Substitutions in a minibinder against a PRC-barrel domain-containing protein

The target is a PRC-barrel domain-containing protein from Candidatus Thermoplasmatota.

Target sequence: MGDKSDEMMAGIKKKDPLSLLSRFVADKEGNRIGESISIYKDLLIIKKDGDYYAIPLKHVDELKGEEIHLKGIVQWKKAKELAEEWKKNV

Starting binder sequence: SIAAELRRRFEGNPNPTPAQVSSLYEEAMRGLVHSAPPGSREYNLLSELRRAFRNKYIEVKRELAAAQ

A model of the two together, with the target as the first chain:
Amino acid sequence: MGDKSDEMMAGIKKKDPLSLLSRFVADKEGNRIGESISIYKDLLIIKKDGDYYAIPLKHVDELKGEEIHLKGIVQWKKAKELAEEWKKNV
Amino acid sequence: SIAAELRRRFEGNPNPTPAQVSSLYEEAMRGLVHSAPPGSREYNLLSELRRAFRNKYIEVKRELAAAQ
């Protein structure tokens, strides 16, 4: 059903959701692309250069120290569109 | 300002519960999203406070776990 990352993220989210926040977020190539600031439904909200983006939690690969590592490269247009729903509700 | 109010509440409660710190975090985030223009002094203060509140949250949770 889900992969190992999905189960790990769900477990972390249930246990202590604020522990996922204020972490650097890195893409699969290790580039730091922003900072986690909120979790909304199944979305990780990332702040980058004053803008907000949303990445589905299933796209998180692992946590390494102060970093959240993603499975792939961010589709920025879609991520920004997804974040608009969160902005209306925050 | 929102940052000044949040700082006062935080400093006035030296032993906050996790829920109280989580509330401070959420208020700081809301201020960043809705009230403070990026690059402004208020935005920078709220950004610093949001991170401080997250760090305090982890500290408080660790202290509670250690007490058990």

All structures and outcomes here are computed from models of the binding interface, not measured.

Round 1 substitutes Y to H at binder position 25, and the predicted effect on binding is unfavorable. Y25, in helix 2, rests against target L18 and L21 and hydrogen bonds to the backbone of target I37. With histidine the binder cannot be placed reliably, which suggests that the smaller ring cannot serve both roles. The starting design remains the current lead.

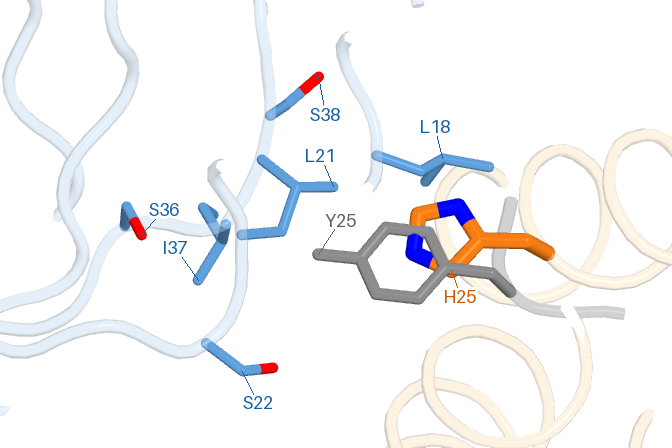
Y to H at position 25 near target L18, L21 and I37, with the old side chain gray, the new one orange and target residues blue. Each close-up shows one of several predicted models, with close polar atoms joined by dashes; a bond that most other predictions lack is treated as absent in the text.

Round 2 places L to F at position 32 and H to Q at position 34 in the current lead, and together they shift modelled binding favorably. In helix 2, L32 only grazes target Y52, whereas the larger F32 lies against target I37, K47 and Y52. Q34 keeps the histidine's packing and backbone hydrogen bond with target V90, while binder R50 loses contact with target I37. Both substitutions are carried forward.

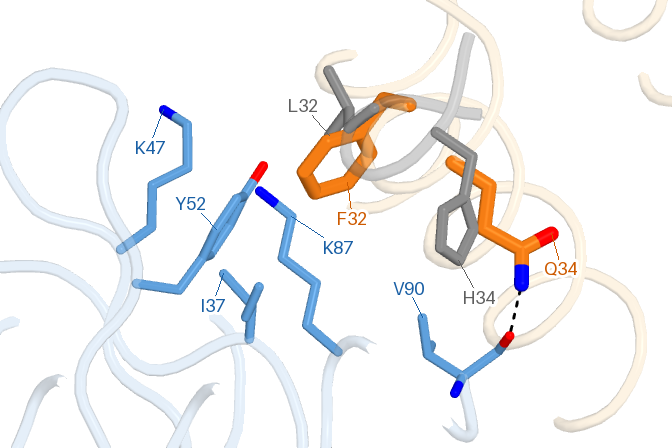
L to F at position 32 and H to Q at position 34, with target I37, K47, Y52 and V90.

In round 3, predicted affinity after S to L at position 22 and R to N at position 50 is greatly reduced. Binder position 22 loses its faint contact with target L18. In helix 3, R50 hydrogen bonds to target S22 and forms a salt bridge with target E35, but N50 keeps neither bond. The binder shifts and its Y25 loses its contacts. Neither substitution can be blamed alone, and both are dropped.

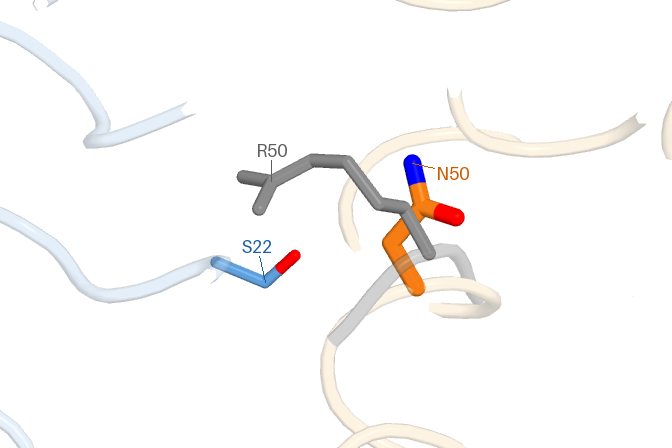
R to N at position 50 beside target S22, with the old binder laid onto the new pose.

Round 4 changes the binder by I to E at position 58, with no net effect on computed binding. The glutamate, in helix 3, meets target S19 more fully than isoleucine does, but sits near the negative charge of target D16. The two effects may cancel, and I58 stays.

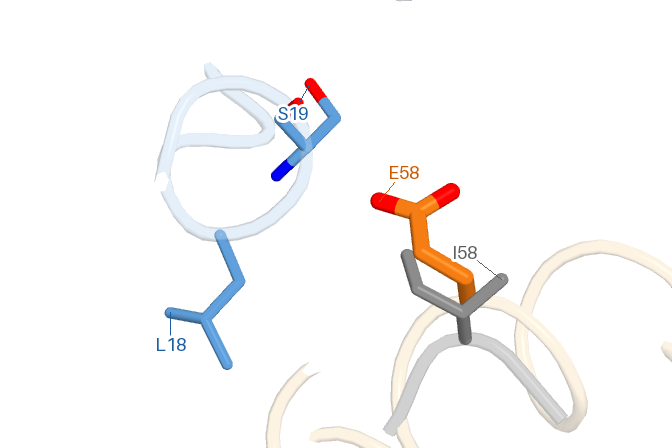
I to E at position 58, with target L18 and S19.

In round 5, F to L at position 32 appears detrimental to predicted binding. The ring's contacts with target I37, K47 and Y52 shrink to a light touch on Y52. Because binder Q34 is retained, this isolates a benefit of phenylalanine in the current lead, which keeps F32.

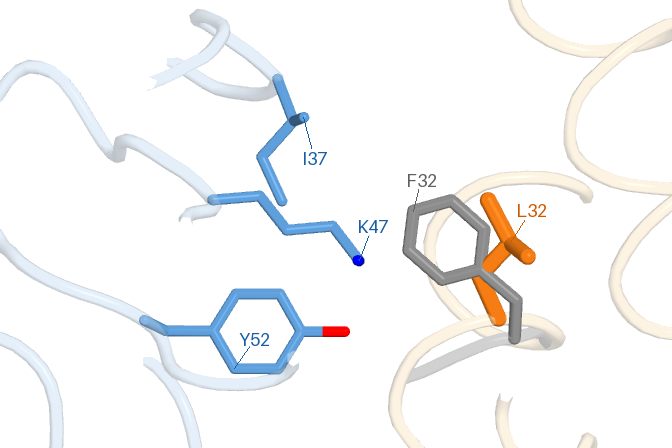
F to L at position 32, with target I37, K47 and Y52.

The round 6 variant carries Y to E at position 25 and R to A at position 50, and is predicted to be a much weaker binder. It removes both the ring that covers target L18 and L21 and the charge that pairs with target E35. No dependable pose emerges, the two losses cannot be separated, and the variant is discarded.

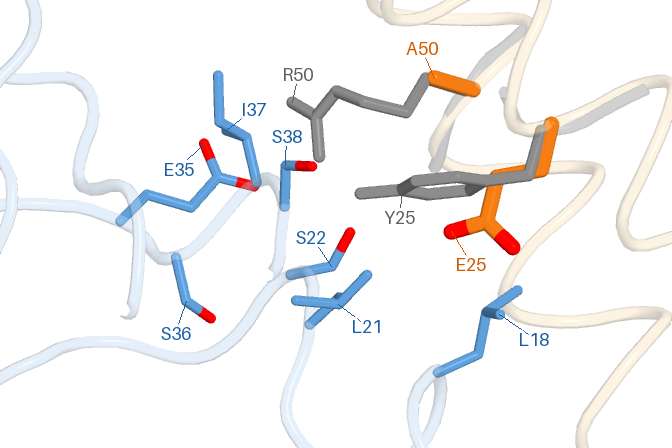
Y to E at position 25 and R to A at position 50, laid onto the earlier pose near target L18, L21, E35 and I37.

For R to I at position 54 in round 7, the computed verdict is strongly unfavorable. R54, in helix 3, hydrogen bonds to the target backbone at S19 and L21 and leans on target S22. An isoleucine side chain cannot donate such bonds, which may be why the binder finds no well-defined placement. R54 is kept.

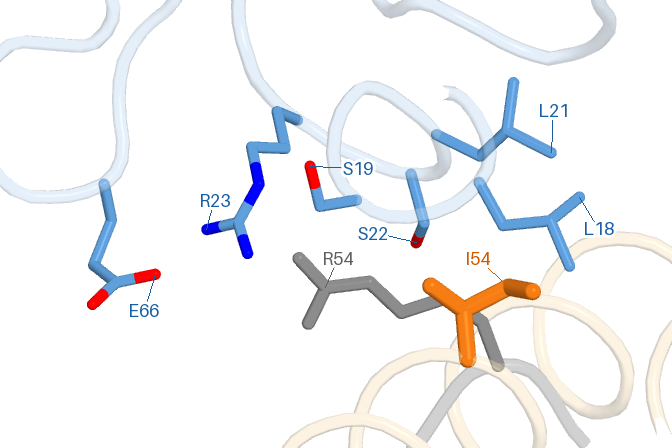
R to I at position 54, with target S19, L21, S22 and R23.

In round 8, Y to W at position 25 sharply weakens modelled binding, and the pose again becomes uncertain. An aromatic ring alone seems insufficient. Tryptophan is bulkier and lacks the hydroxyl, so it probably cannot fit against target L18 and L21 while bonding to the I37 backbone. The current lead is unchanged.

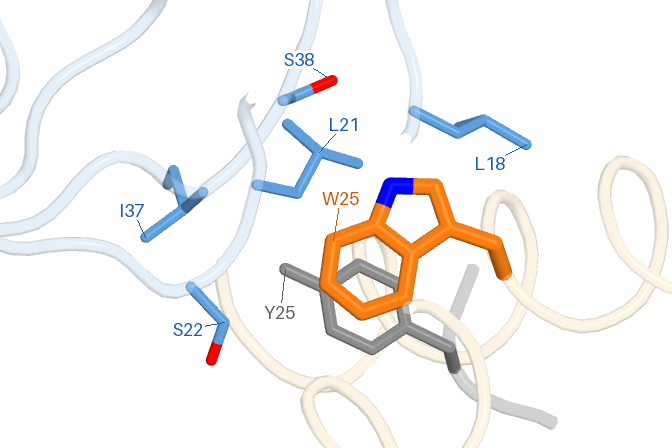
Y to W at position 25, with target L18, L21 and I37.

Predicted affinity after R to M at position 50, in round 9, is improved. Arginine's bonds to target S22 and E35 give way to methionine packing against target I37. Binder M29 also reaches I37, and the backbone of binder R51 bonds to target S22, although some packing on target V90 and S22 is lost. Covering a nonpolar side chain plausibly repays the loss of the salt bridge. This variant becomes the current lead.

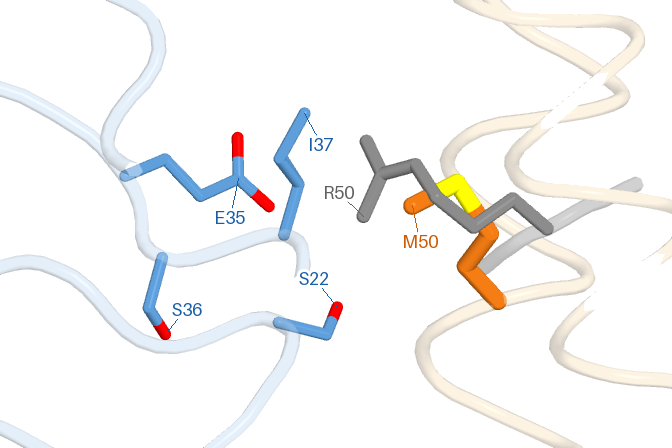
R to M at position 50, with target S22, E35 and I37.

Round 10 changes the binder by S to V at position 22, and a large predicted impairment follows. The serine, in helix 2, only brushes target L18, and valine makes no lasting contact. Yet the binder shifts, and its Y25 loses target L18 and the bond to the I37 backbone. Direct contacts at position 22 do not explain the movement. The serine is retained.

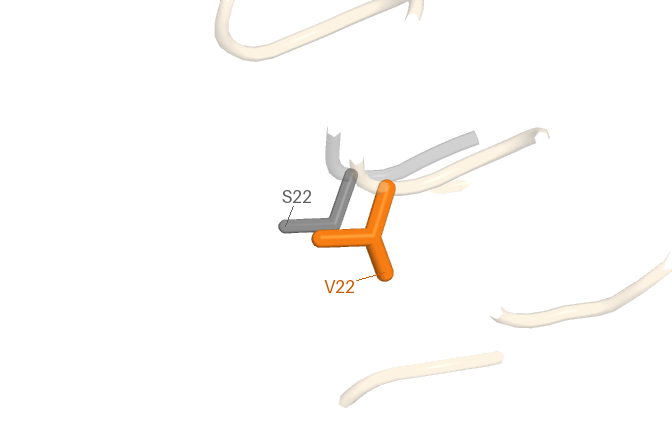
S to V at position 22, with the old binder laid onto the new pose and no target residue close enough to draw.

In round 11, K to R at position 61 appears inconsequential for modelled binding. Lysine scarcely reaches target D16 from helix 3, while arginine forms a salt bridge with it. Such a pair may gain little when it competes with water, and the substitution is not adopted.

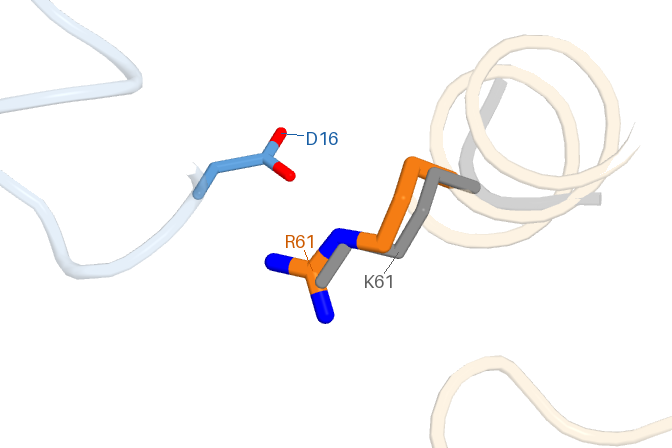
K to R at position 61, with target D16.

The round 12 variant, with P to E at position 38 and M to T at position 50, is expected to bind far more weakly than the current lead. E38 adds a salt bridge to target K47 from a loop position that had no stable contact. T50 hydrogen bonds to target S22 but gives up the packing on target I37. Lost nonpolar contact or a loop loosened without proline could be responsible, and neither substitution is kept.

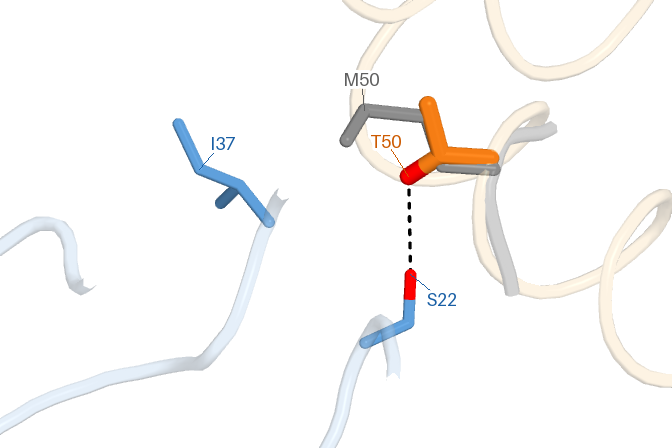
M to T at position 50, with target S22 and I37.

For R to S at position 51 in round 13, the predicted verdict is neutral. Both residues hydrogen bond to target S22 through their own backbone in helix 3, which probably makes the side chain dispensable. R51 stays.

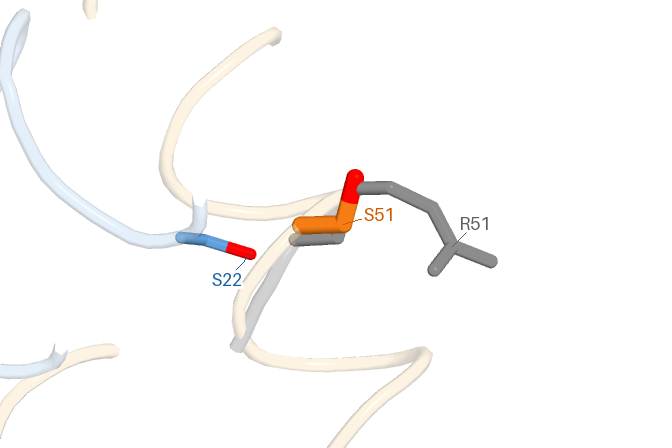
R to S at position 51, with target S22.

In round 14, F to L at position 32 shifts computed binding favorably. In the current lead F32 packs only against target K47, whereas leucine reaches both K47 and Y52. Binder R30 and P38 gain contacts with target V90 and G50, respectively, while binder Y43 loses target K47. The same substitution was unfavorable in round 5, and the two backgrounds differ only at position 50. With binder M50 covering target I37, the large ring may no longer be useful. L32 is carried forward.

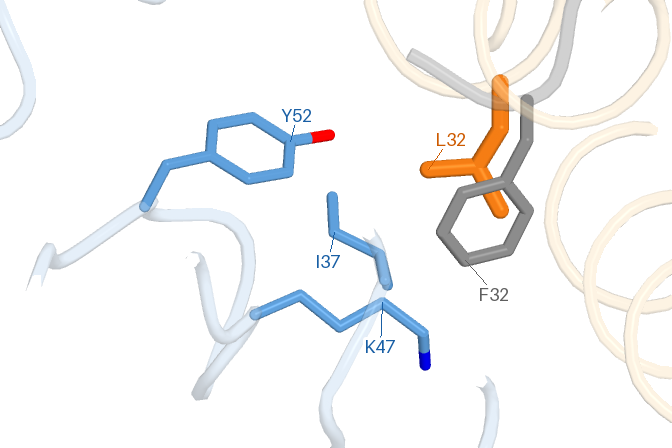
F to L at position 32, with target I37, K47 and Y52.

Modelled affinity after Q to V at position 34, in round 15, is essentially unchanged. Valine gives up the hydrogen bond to the backbone of target V90 and most of the packing there, and binder R30 also loses V90. These contacts seem to contribute little. The current lead keeps Q34.

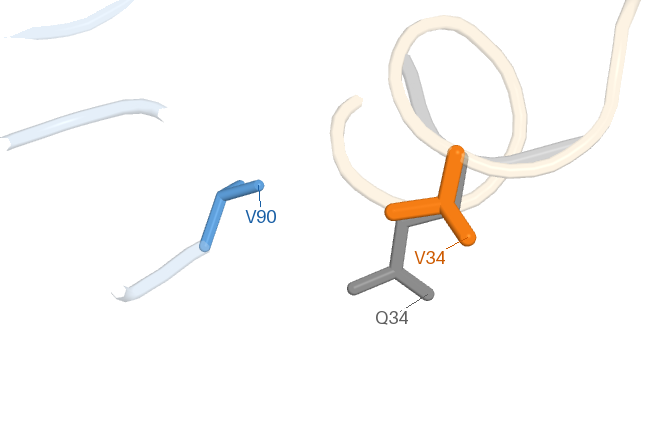
Q to V at position 34, with target V90.

Round 16 changes the binder by N to D at position 15, with no net predicted effect. Neither residue engages the target consistently from this loop, so the added charge has no evident partner. It is not carried forward.

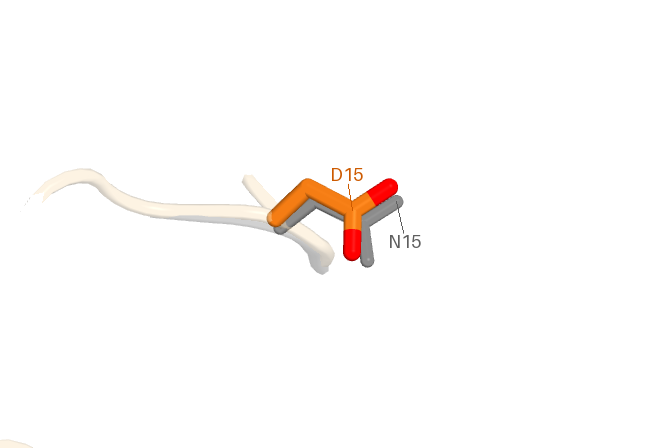
N to D at position 15, with no target residue close enough to draw.

In round 17, M to T at position 29 together with R to K at position 54 appears detrimental to computed binding. In helix 2, M29 spans target I37 and V90, while the shorter threonine meets target W86 instead. K54 keeps the hydrogen bond to the target backbone at L21, but loses arginine's bond to target S22 and its packing on target L18 and R23. Either substitution could account for the decline, and both are dropped.

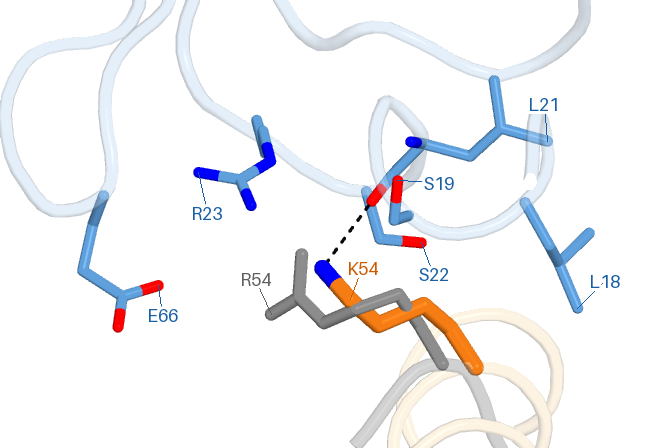
R to K at position 54, with target L18, L21, S22 and R23.

The round 18 variant carries Y to I at position 25 and is predicted to be by far the weaker binder. Isoleucine only skims target L18 and L21 and has no hydroxyl for the I37 backbone. Binder M29 and L32 also lose target I37 and Y52, respectively. Nonpolar character without tyrosine's reach seems inadequate, and Y25 stays.

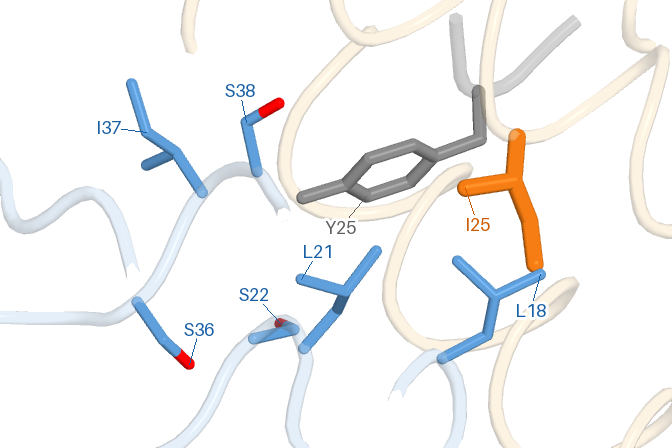
Y to I at position 25, with target L18, L21 and I37.

For N to E at position 55 in round 19, the modelled verdict is neutral. Although it adjoins binder R54 in helix 3, this position makes no persistent target contact with either side chain. The substitution is not adopted.

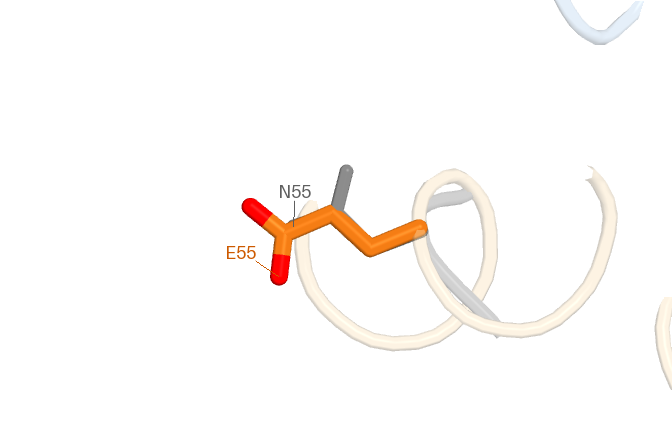
N to E at position 55, with no target residue close enough to draw.

The best design overall is the one from round 14. It differs from the start by H to Q at position 34 and R to M at position 50, since position 32 has returned to leucine. Its interface is modelled with confidence, and it is predicted to bind far better than the starting design.

Final binder sequence: SIAAELRRRFEGNPNPTPAQVSSLYEEAMRGLVQSAPPGSREYNLLSELMRAFRNKYIEVKRELAAAQ

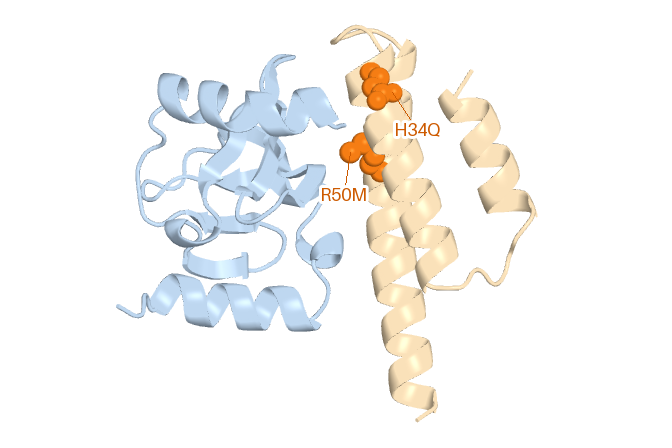
The whole final complex, with the target pale blue, the binder pale orange and the side chains that differ from the start as orange spheres.

The predictions favor a binder anchored by Y25 in helix 2 and R54 in helix 3. Tyrosine at 25 combines packing on target L18, L21 and I37 with a hydrogen bond to the I37 backbone, and histidine, tryptophan and isoleucine all fall short. Arginine at 54 bonds to the target backbone around L21 and S22, despite the nearby positive charge of target R23. At binder position 50, the models prefer a flexible, nonpolar methionine against target I37 to a salt-bridging arginine. Position 32 favors a nonpolar side chain against target K47 and Y52, with phenylalanine preferred alongside binder R50 and leucine alongside M50. Binder M29 and V33 extend the packing toward target V90, and binder Y57 meets target D16 and L18, though none of the three is tested alone.

The predictions argue against replacing binder Y25 or R54, and for keeping the small serine at binder position 22, where valine displaces the pose. Short polar residues at position 50 also fare poorly, but only in paired substitutions. The single substitutions at positions 15, 34, 51, 55, 58 and 61 leave predicted binding about the same, even when one adds a salt bridge. Overall, the models favor well-fitted nonpolar packing around target I37 and preservation of the two anchors' hydrogen bonds to the target backbone.